The target is a Mor transcription activator domain-containing protein from Acetobacter.

Target sequence: MQPPLSIAWLVDAVGEDAALEFIDGNAGRRLKIPRTADGSQLVELYGMALAQALVDRNYGNDDYQVPLVRGWRAHMLAKRGCCNNEIATRLGTSWRNVQKLLKQAPVDRSRRDRHPAGQLDIFSL

Starting binder sequence: HASSSMLERMLRIATRELERLARRNPRAQRRLDRIAERVDNSPYYRRYLREMIDFKEELERAQ

Predicted starting complex, target first:
Amino acid sequence: MQPPLSIAWLVDAVGEDAALEFIDGNAGRRLKIPRTADGSQLVELYGMALAQALVDRNYGNDDYQVPLVRGWRAHMLAKRGCCNNEIATRLGTSWRNVQKLLKQAPVDRSRRDRHPAGQLDIFSL
Amino acid sequence: HASSSMLERMLRIATRELERLARRNPRAQRRLDRIAERVDNSPYYRRYLREMIDFKEELERAQ
Repeated sequence: MQPPLSIAWLVDAVGEDAALEFIDGNAGRRLKIPRTADGSQLVELYGMALAQALVDRNYGNDDYQVPLVRGWRAHMLAKRGCCNNEIATRLGTSWRNVQKLLKQAPVDRSRRDRHPAGQLDIFSL
Repeated sequence: HASSSMLERMLRIATRELERLARRNPRAQRRLDRIAERVDNSPYYRRYLREMIDFKEELERAQ
């Protein structure tokens, strides 16, 4: 499953599991981001790789608005075997909304519109 | 006309290029974050692709 665009950079840097753990604990919050990862509370809570990714992404910014990404989180938590009630609790939403989120197809390019042509250089258009 | 799957792929490519161009540029990073979140929550891919292309050209001119 492809991650949402807003967090693709984080998944690339630390993998789905670490990204999910961070997002699940912080979704919707505005986090203070230190100027350096070394010695920071981020390293203590999430390890050096995730702390460095956050510091690098937010260079010169003092905070980061963590996106909700409820659809992606719902699918990831379901893959890990979480029941709908646990998913609803973690997402901060209703059980019925979790059903709705899980009934939405994950982003699946093979089923939506197939690309016969492969890669495009969109900046040449 | 580009399909929605093709537009989504183009948006991902554009996002990766913008991530590279916006490194160590805090205003650019905040703008990228806002655009990406809007794309994640909306089906208007062609409009956002135009916005990302324009943004890339702005960053390239500033180099």

All structures and binding outcomes described here are computational predictions, and none has been measured.

## Variant 1: M6I

Binder M6, in helix 1, rests against target L120. If M6I is tested, it should come out far behind the starting design. I6 makes no stable target contact, the binder repositions, and its P26 and R30 lose their hydrogen bonds to target N61. The shorter, branched isoleucine may be unable to reach a hydrophobic surface accessible to methionine. M6 is retained.

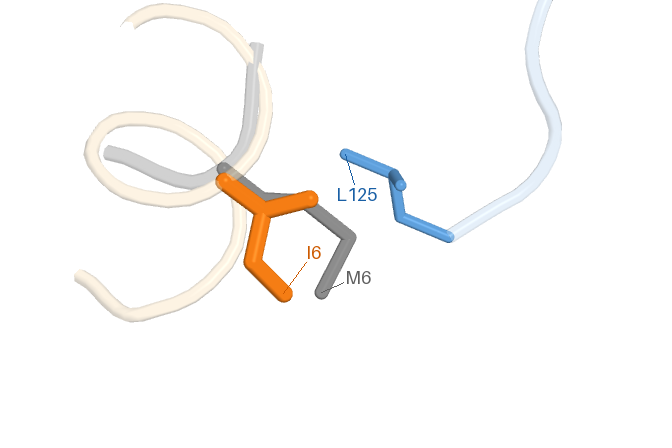
M6I near target L125, with the old binder superposed on the new pose and the old side chain in gray, the new in orange and target residues in blue. The close-ups each come from a single predicted structure, whose polar contacts are dashed; the text follows the consensus of the predictions, so the two can differ.

## Variant 2: V39A

Binder V39, in helix 2, contacts target L5. V39A is predicted to help binding and becomes the current lead. A39 only grazes L5, but the binder settles so that its L11 meets L5 and its E19 lies against target R57. The smaller side chain probably leaves room for this rearrangement. The hydrogen bonds to target N61 disappear here too, so they seem dispensable.

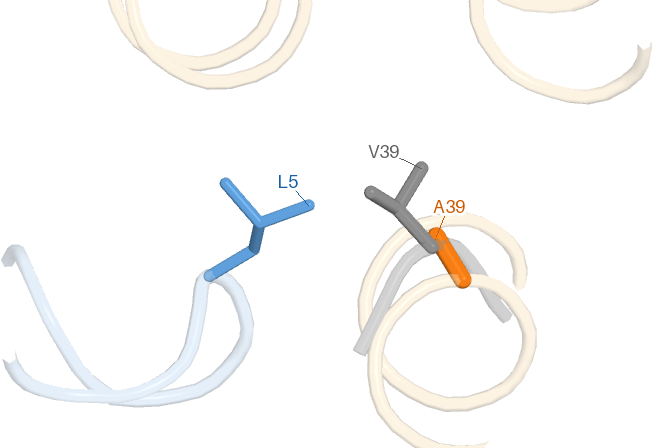
V39A beside target L5.

## Variant 3: Q29M

Binder Q29, in helix 2, lies against target R57. For Q29M, predicted binding is higher, and the mutation is carried forward. M29 keeps the R57 contact, and a change in placement brings binder P26 against target N61. Methionine may cover the aliphatic part of the arginine better than a polar amide does.

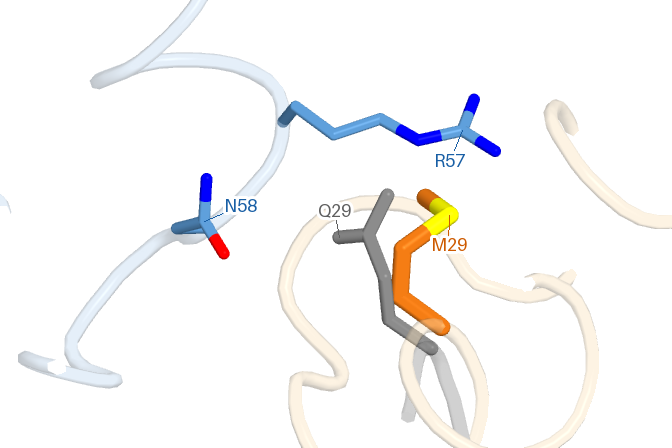
Q29M with target R57 and N58.

## Variant 4: E19K

Binder E19, in helix 1, sits against target R57 and forms a salt bridge with it. When tested, E19K should fall far behind the current lead. K19 lies on target W9 instead. The rearranged binder gains contacts with target R109, but its I13 and E17 leave target I122 and F123. Replacing the counter-charge of R57 with a like charge is the likely cause, and E19 is kept.

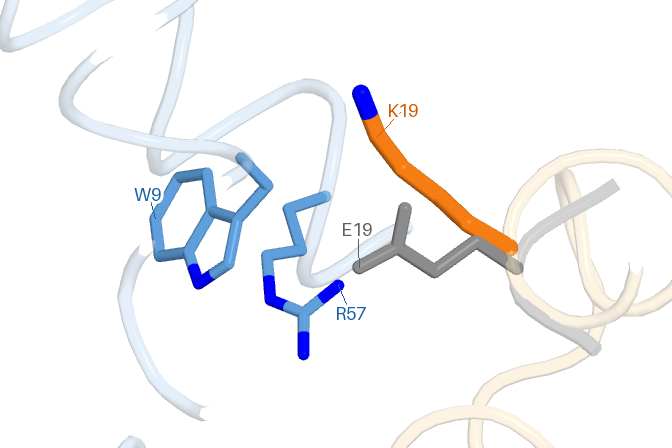
E19K with target W9 and R57.

## Variant 5: S5P

Binder S5, near the start of helix 1, touches target D113. S5P is predicted neither to help nor to hurt binding, and is not adopted. P5 has no persistent target contact, suggesting that the serine contributes little. Proline is often tolerated in the first turn of a helix.

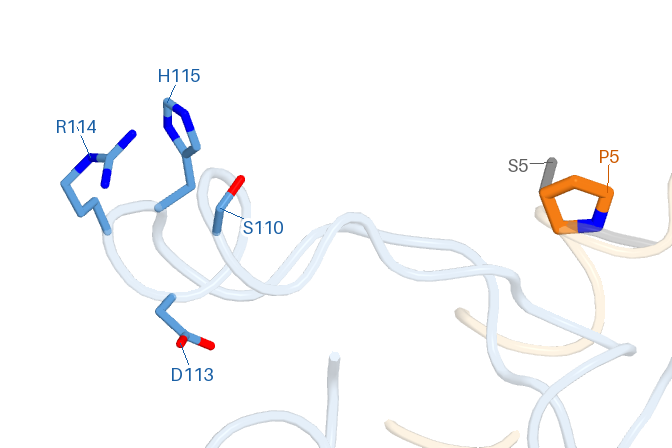
S5P near target S110, D113, R114 and H115.

## Variant 6: I53F

Binder I53, in helix 3, contacts target F123 and L125. For I53F, computed binding is steady, so the current lead stands. F53 lies against target S124 and L125. The binder moves, forming salt bridges from its R30 to target D62 and from its D40 to target R109, while its E17 and K56 leave target F123. These gains and losses may offset each other.

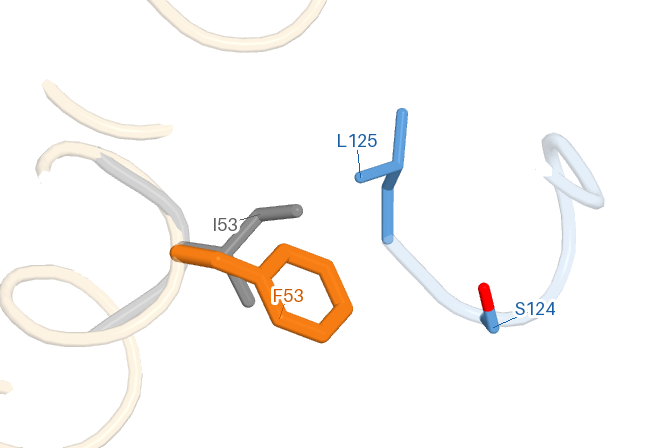
I53F with target S124 and L125, the old binder superposed on the new pose.

## Variant 7: L49W

Binder L49, in helix 3, makes only marginal contact with target L125. If tested, L49W should trail the current lead, and it is not kept. W49 finds no stable partner on the target, and binder M10 and I13 lose target I122 as the complex rearranges. The bulky indole may disturb the hydrophobic surface that helices 1 and 3 present together.

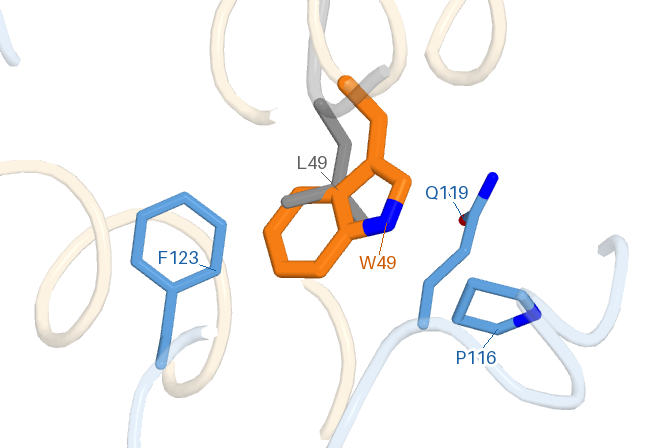
L49W near target P116, Q119 and F123, the old binder superposed on the new pose.

## Variant 8: I53L

Binder I53, which touches target F123 and L125, is here replaced by its isomer leucine. The mutation has no clear effect on predicted binding, and I53 stays. L53 holds no lasting target contact, binder M10 loses target L120 and L125, and binder I13 loses target I122. The contacts do not explain why these losses carry no apparent cost.

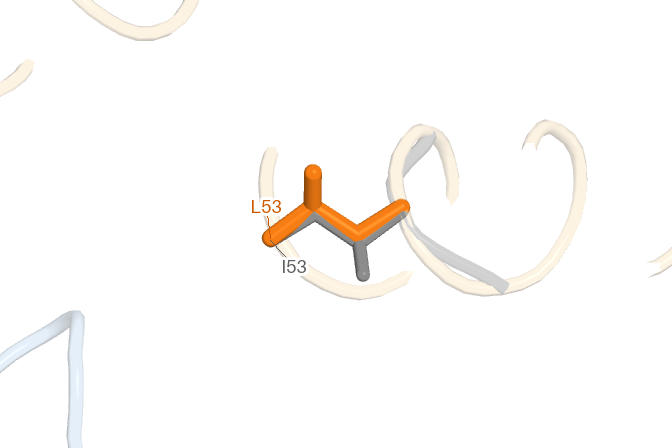
I53L, with the old binder superposed on the new pose and no target residue close enough to draw.

## Variant 9: K56F

Binder K56, in helix 3, rests on target F123. For K56F, expected binding is about the same, and the lysine is retained. F56 also contacts F123, while the binder readjusts and its R30 pairs with target D63. The lysine's aliphatic stem may already supply what an aromatic ring offers here.

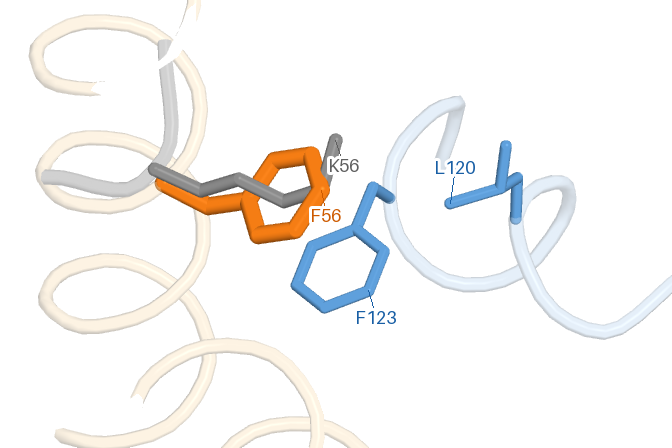
K56F with target L120 and F123.

## Variant 10: T15Y

Binder T15, in helix 1, just reaches target L5. In a test, T15Y should come out behind the current lead, so T15 remains. Y15 lies against L5 and donates or accepts hydrogen bonds with the L5 backbone and target R57. However, binder M10 loses target L120 and binder I53 loses target F123. Accommodating the ring may cost more elsewhere than its own contacts return.

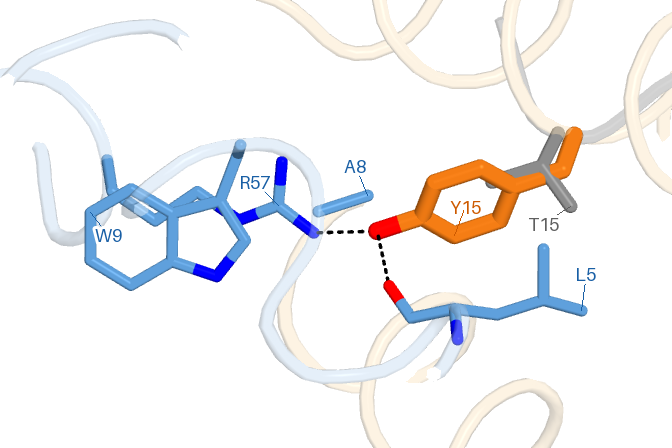
T15Y with target L5, A8, W9 and R57, the old binder superposed on the new pose.

## Variant 11: S3R, E17L, E37W and D40M

Binder S3, in the N-terminal loop, brushes target D113, and binder E17, in helix 1, contacts target F123. In helix 2, E37 touches target P67, while D40 lies against target P4 and L5 and hydrogen-bonds to the L5 and S6 backbone and the S6 side chain. Together, the four mutations are predicted to hurt binding severely, and none is kept. The variant cannot be placed reliably on the target, so its contacts are unknown. Methionine cannot reproduce the D40 hydrogen bonds, which is a plausible cause, but no mutation is isolated.

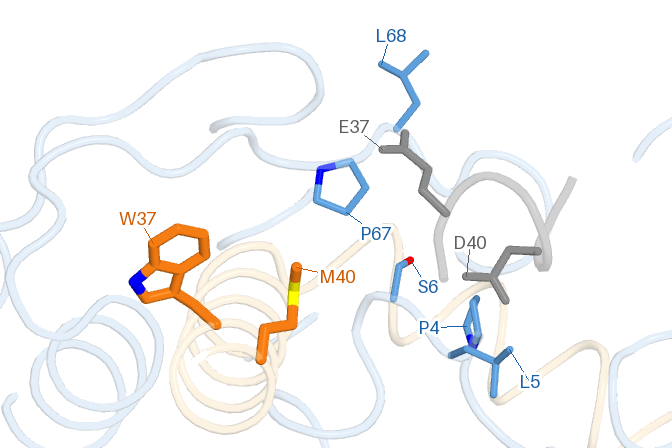
D40M and E37W near target P4, L5, S6, P67 and L68, the variant superposed on the earlier design's pose.

## Variant 12: S5A

Binder S5, the helix 1 neighbor of target D113, is changed to alanine. For S5A, modelled binding holds steady, and the current lead is unchanged. A5 makes no consistent target contact, and binder M10 loses target L125 as the binder shifts. As with proline, the result suggests that the serine hydroxyl matters little.

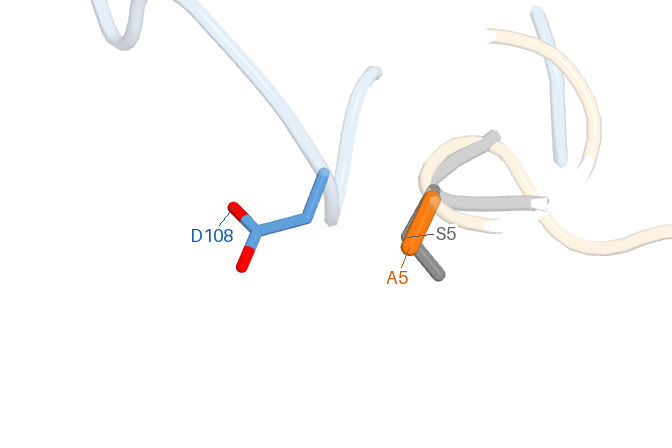
S5A near target D108, the old binder superposed on the new pose.

## Variant 13: R9E, R12H, R23K and E37R

In helix 1, binder R9 skims target H115 and A117, while binder R12 contacts target Q2 and L5 and hydrogen-bonds to Q2 and the P3 backbone. Binder R23, in a loop, has no stable target contact, and binder E37, in helix 2, touches target P67. If this combination is tested, it should come out ahead, and it becomes the current lead.

E9 hydrogen-bonds to target Q2 and contacts target H115. H12 stays against Q2 and L5 without the arginine's hydrogen bonds, and K23 remains unengaged. R37 keeps P67 and adds a hydrogen bond to the target Q65 backbone. In the adjusted complex, binder P26 moves from target N61 to Y59 and G60, binder I53 gains target I122, and binder D33 loses its salt bridge to target R57. The new hydrogen bonds may contribute, as may reduced positive charge near the arginine-rich target tail, but no single mutation can be credited.

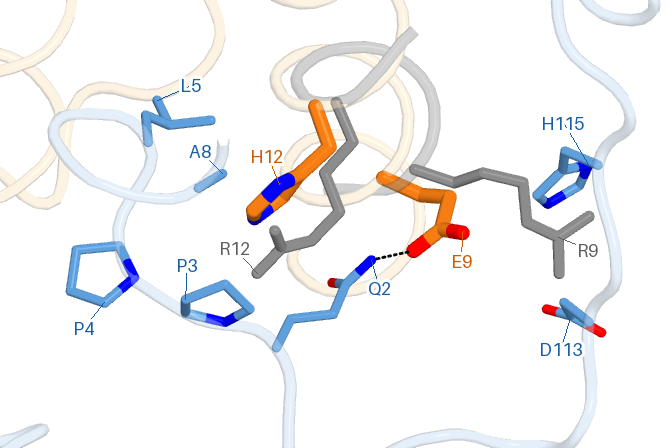
R12H and R9E with target Q2, P3, P4, L5, A8, D113 and H115.

## Variant 14: T15W, M29W, D33Q and K56I

Binder T15 and D33 lightly touch target L5 and S6, respectively, while binder M29 lies against target R57 and binder K56 against target F123. This set is predicted to weaken binding greatly and is discarded.

W15 contacts target L5 and hydrogen-bonds to its backbone, W29 meets target W9 and R57, Q33 grazes target S6 and W9, and I56 has no stable partner. In the displaced binder, E19 loses its salt bridge to R57 and approaches the like-charged target D12. The two tryptophans may crowd this region, consistent with T15Y and with the apparent importance of that salt bridge, although the individual effects are unresolved.

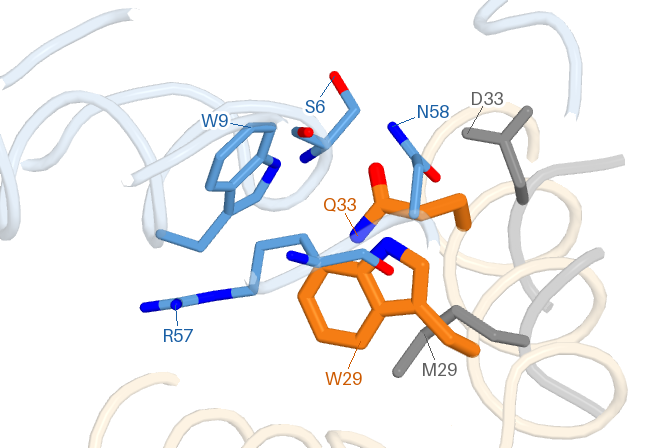
M29W and D33Q with target S6, W9, R57 and N58.

## Variant 15: Y45L

Binder Y45, in helix 3, has no persistent target contact. For Y45L, predicted binding is essentially unchanged, and Y45 is kept. L45 reaches target R109 and binder D40 meets target V107, but the accompanying movement takes binder I53 off target I122 and binder K56 off target F123. The exchange appears to be roughly even.

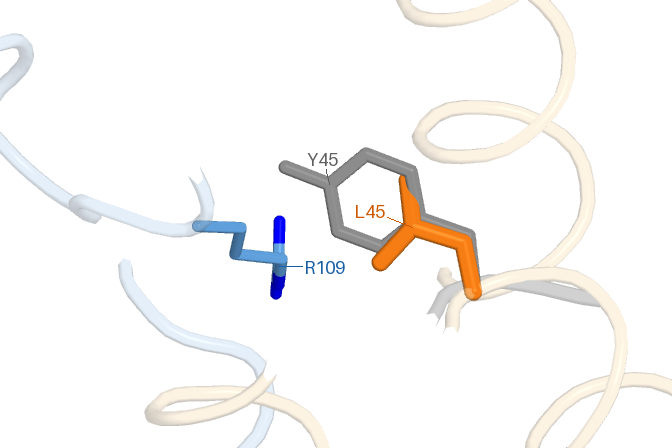
Y45L beside target R109, the old binder superposed on the new pose.

## Variant 16: P26G

Binder P26, at the start of helix 2, rests on target Y59 and G60. If tested, P26G should come out level with the current lead, and it is not adopted. G26 only skirts target Y59 and N61. Binder D33 regains its salt bridge to target R57, while binder R16 loses its own to target D12 and binder I53 leaves target I122. The proline contacts appear to be minor or compensated.

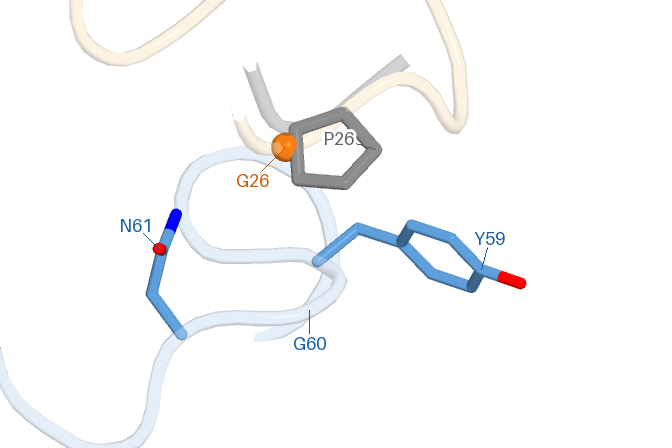
P26G with target Y59, G60 and N61.

## Final design

The best design overall is variant 13, which carries R9E, R12H, R23K, Q29M, E37R and V39A. Its interface is confidently modelled, and it is predicted to bind far better than the starting design.

Final binder sequence: HASSSMLEEMLHIATRELERLAKRNPRAMRRLDRIARRADNSPYYRRYLREMIDFKEELERAQ

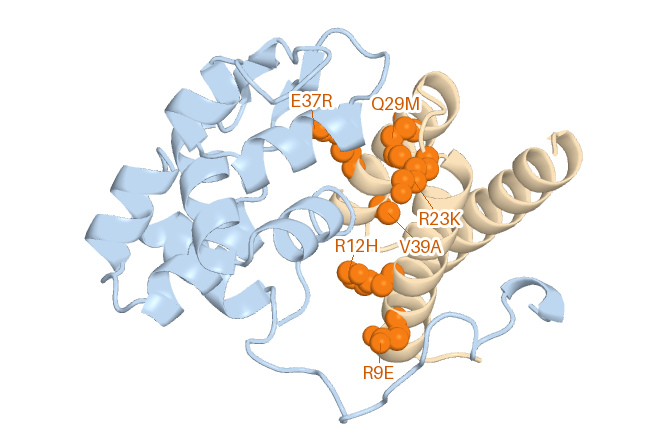
The final complex, with the target in pale blue, the binder in pale orange and side chains that differ from the start as orange spheres.

## What the predictions favor

Around target P4, L5 and S6, the predictions favor a small side chain at binder position 39, with binder L11, H12 and A36 enclosing L5. Binder D40 supplies hydrogen bonds to this segment and is prudent to keep, although it is never mutated alone. At target R57, they favor an acidic residue at binder position 19 and methionine over glutamine at position 29. Binder E8 and R16 add salt bridges to target R109 and D12, and binder E9 and R37, supported only as part of a combination, hydrogen-bond to target Q2 and the Q65 backbone.

The target's hydrophobic C-terminal residues I122, F123 and L125 are met by binder L49, I53 and K56. Leucine is preferred to tryptophan at position 49, whereas positions 53 and 56 accept the hydrophobic replacements tried singly, without predicted gain. Binder positions 5, 26 and 45 also appear tolerant. Methionine is strongly favored over isoleucine at position 6, even though it is not among the final design's main contacts.

The predictions argue against a positive charge at binder position 19 and against large aromatic side chains at positions 15 and 49. Even when such a ring makes new contacts of its own, as at position 15, it can come with losses elsewhere and lower predicted binding.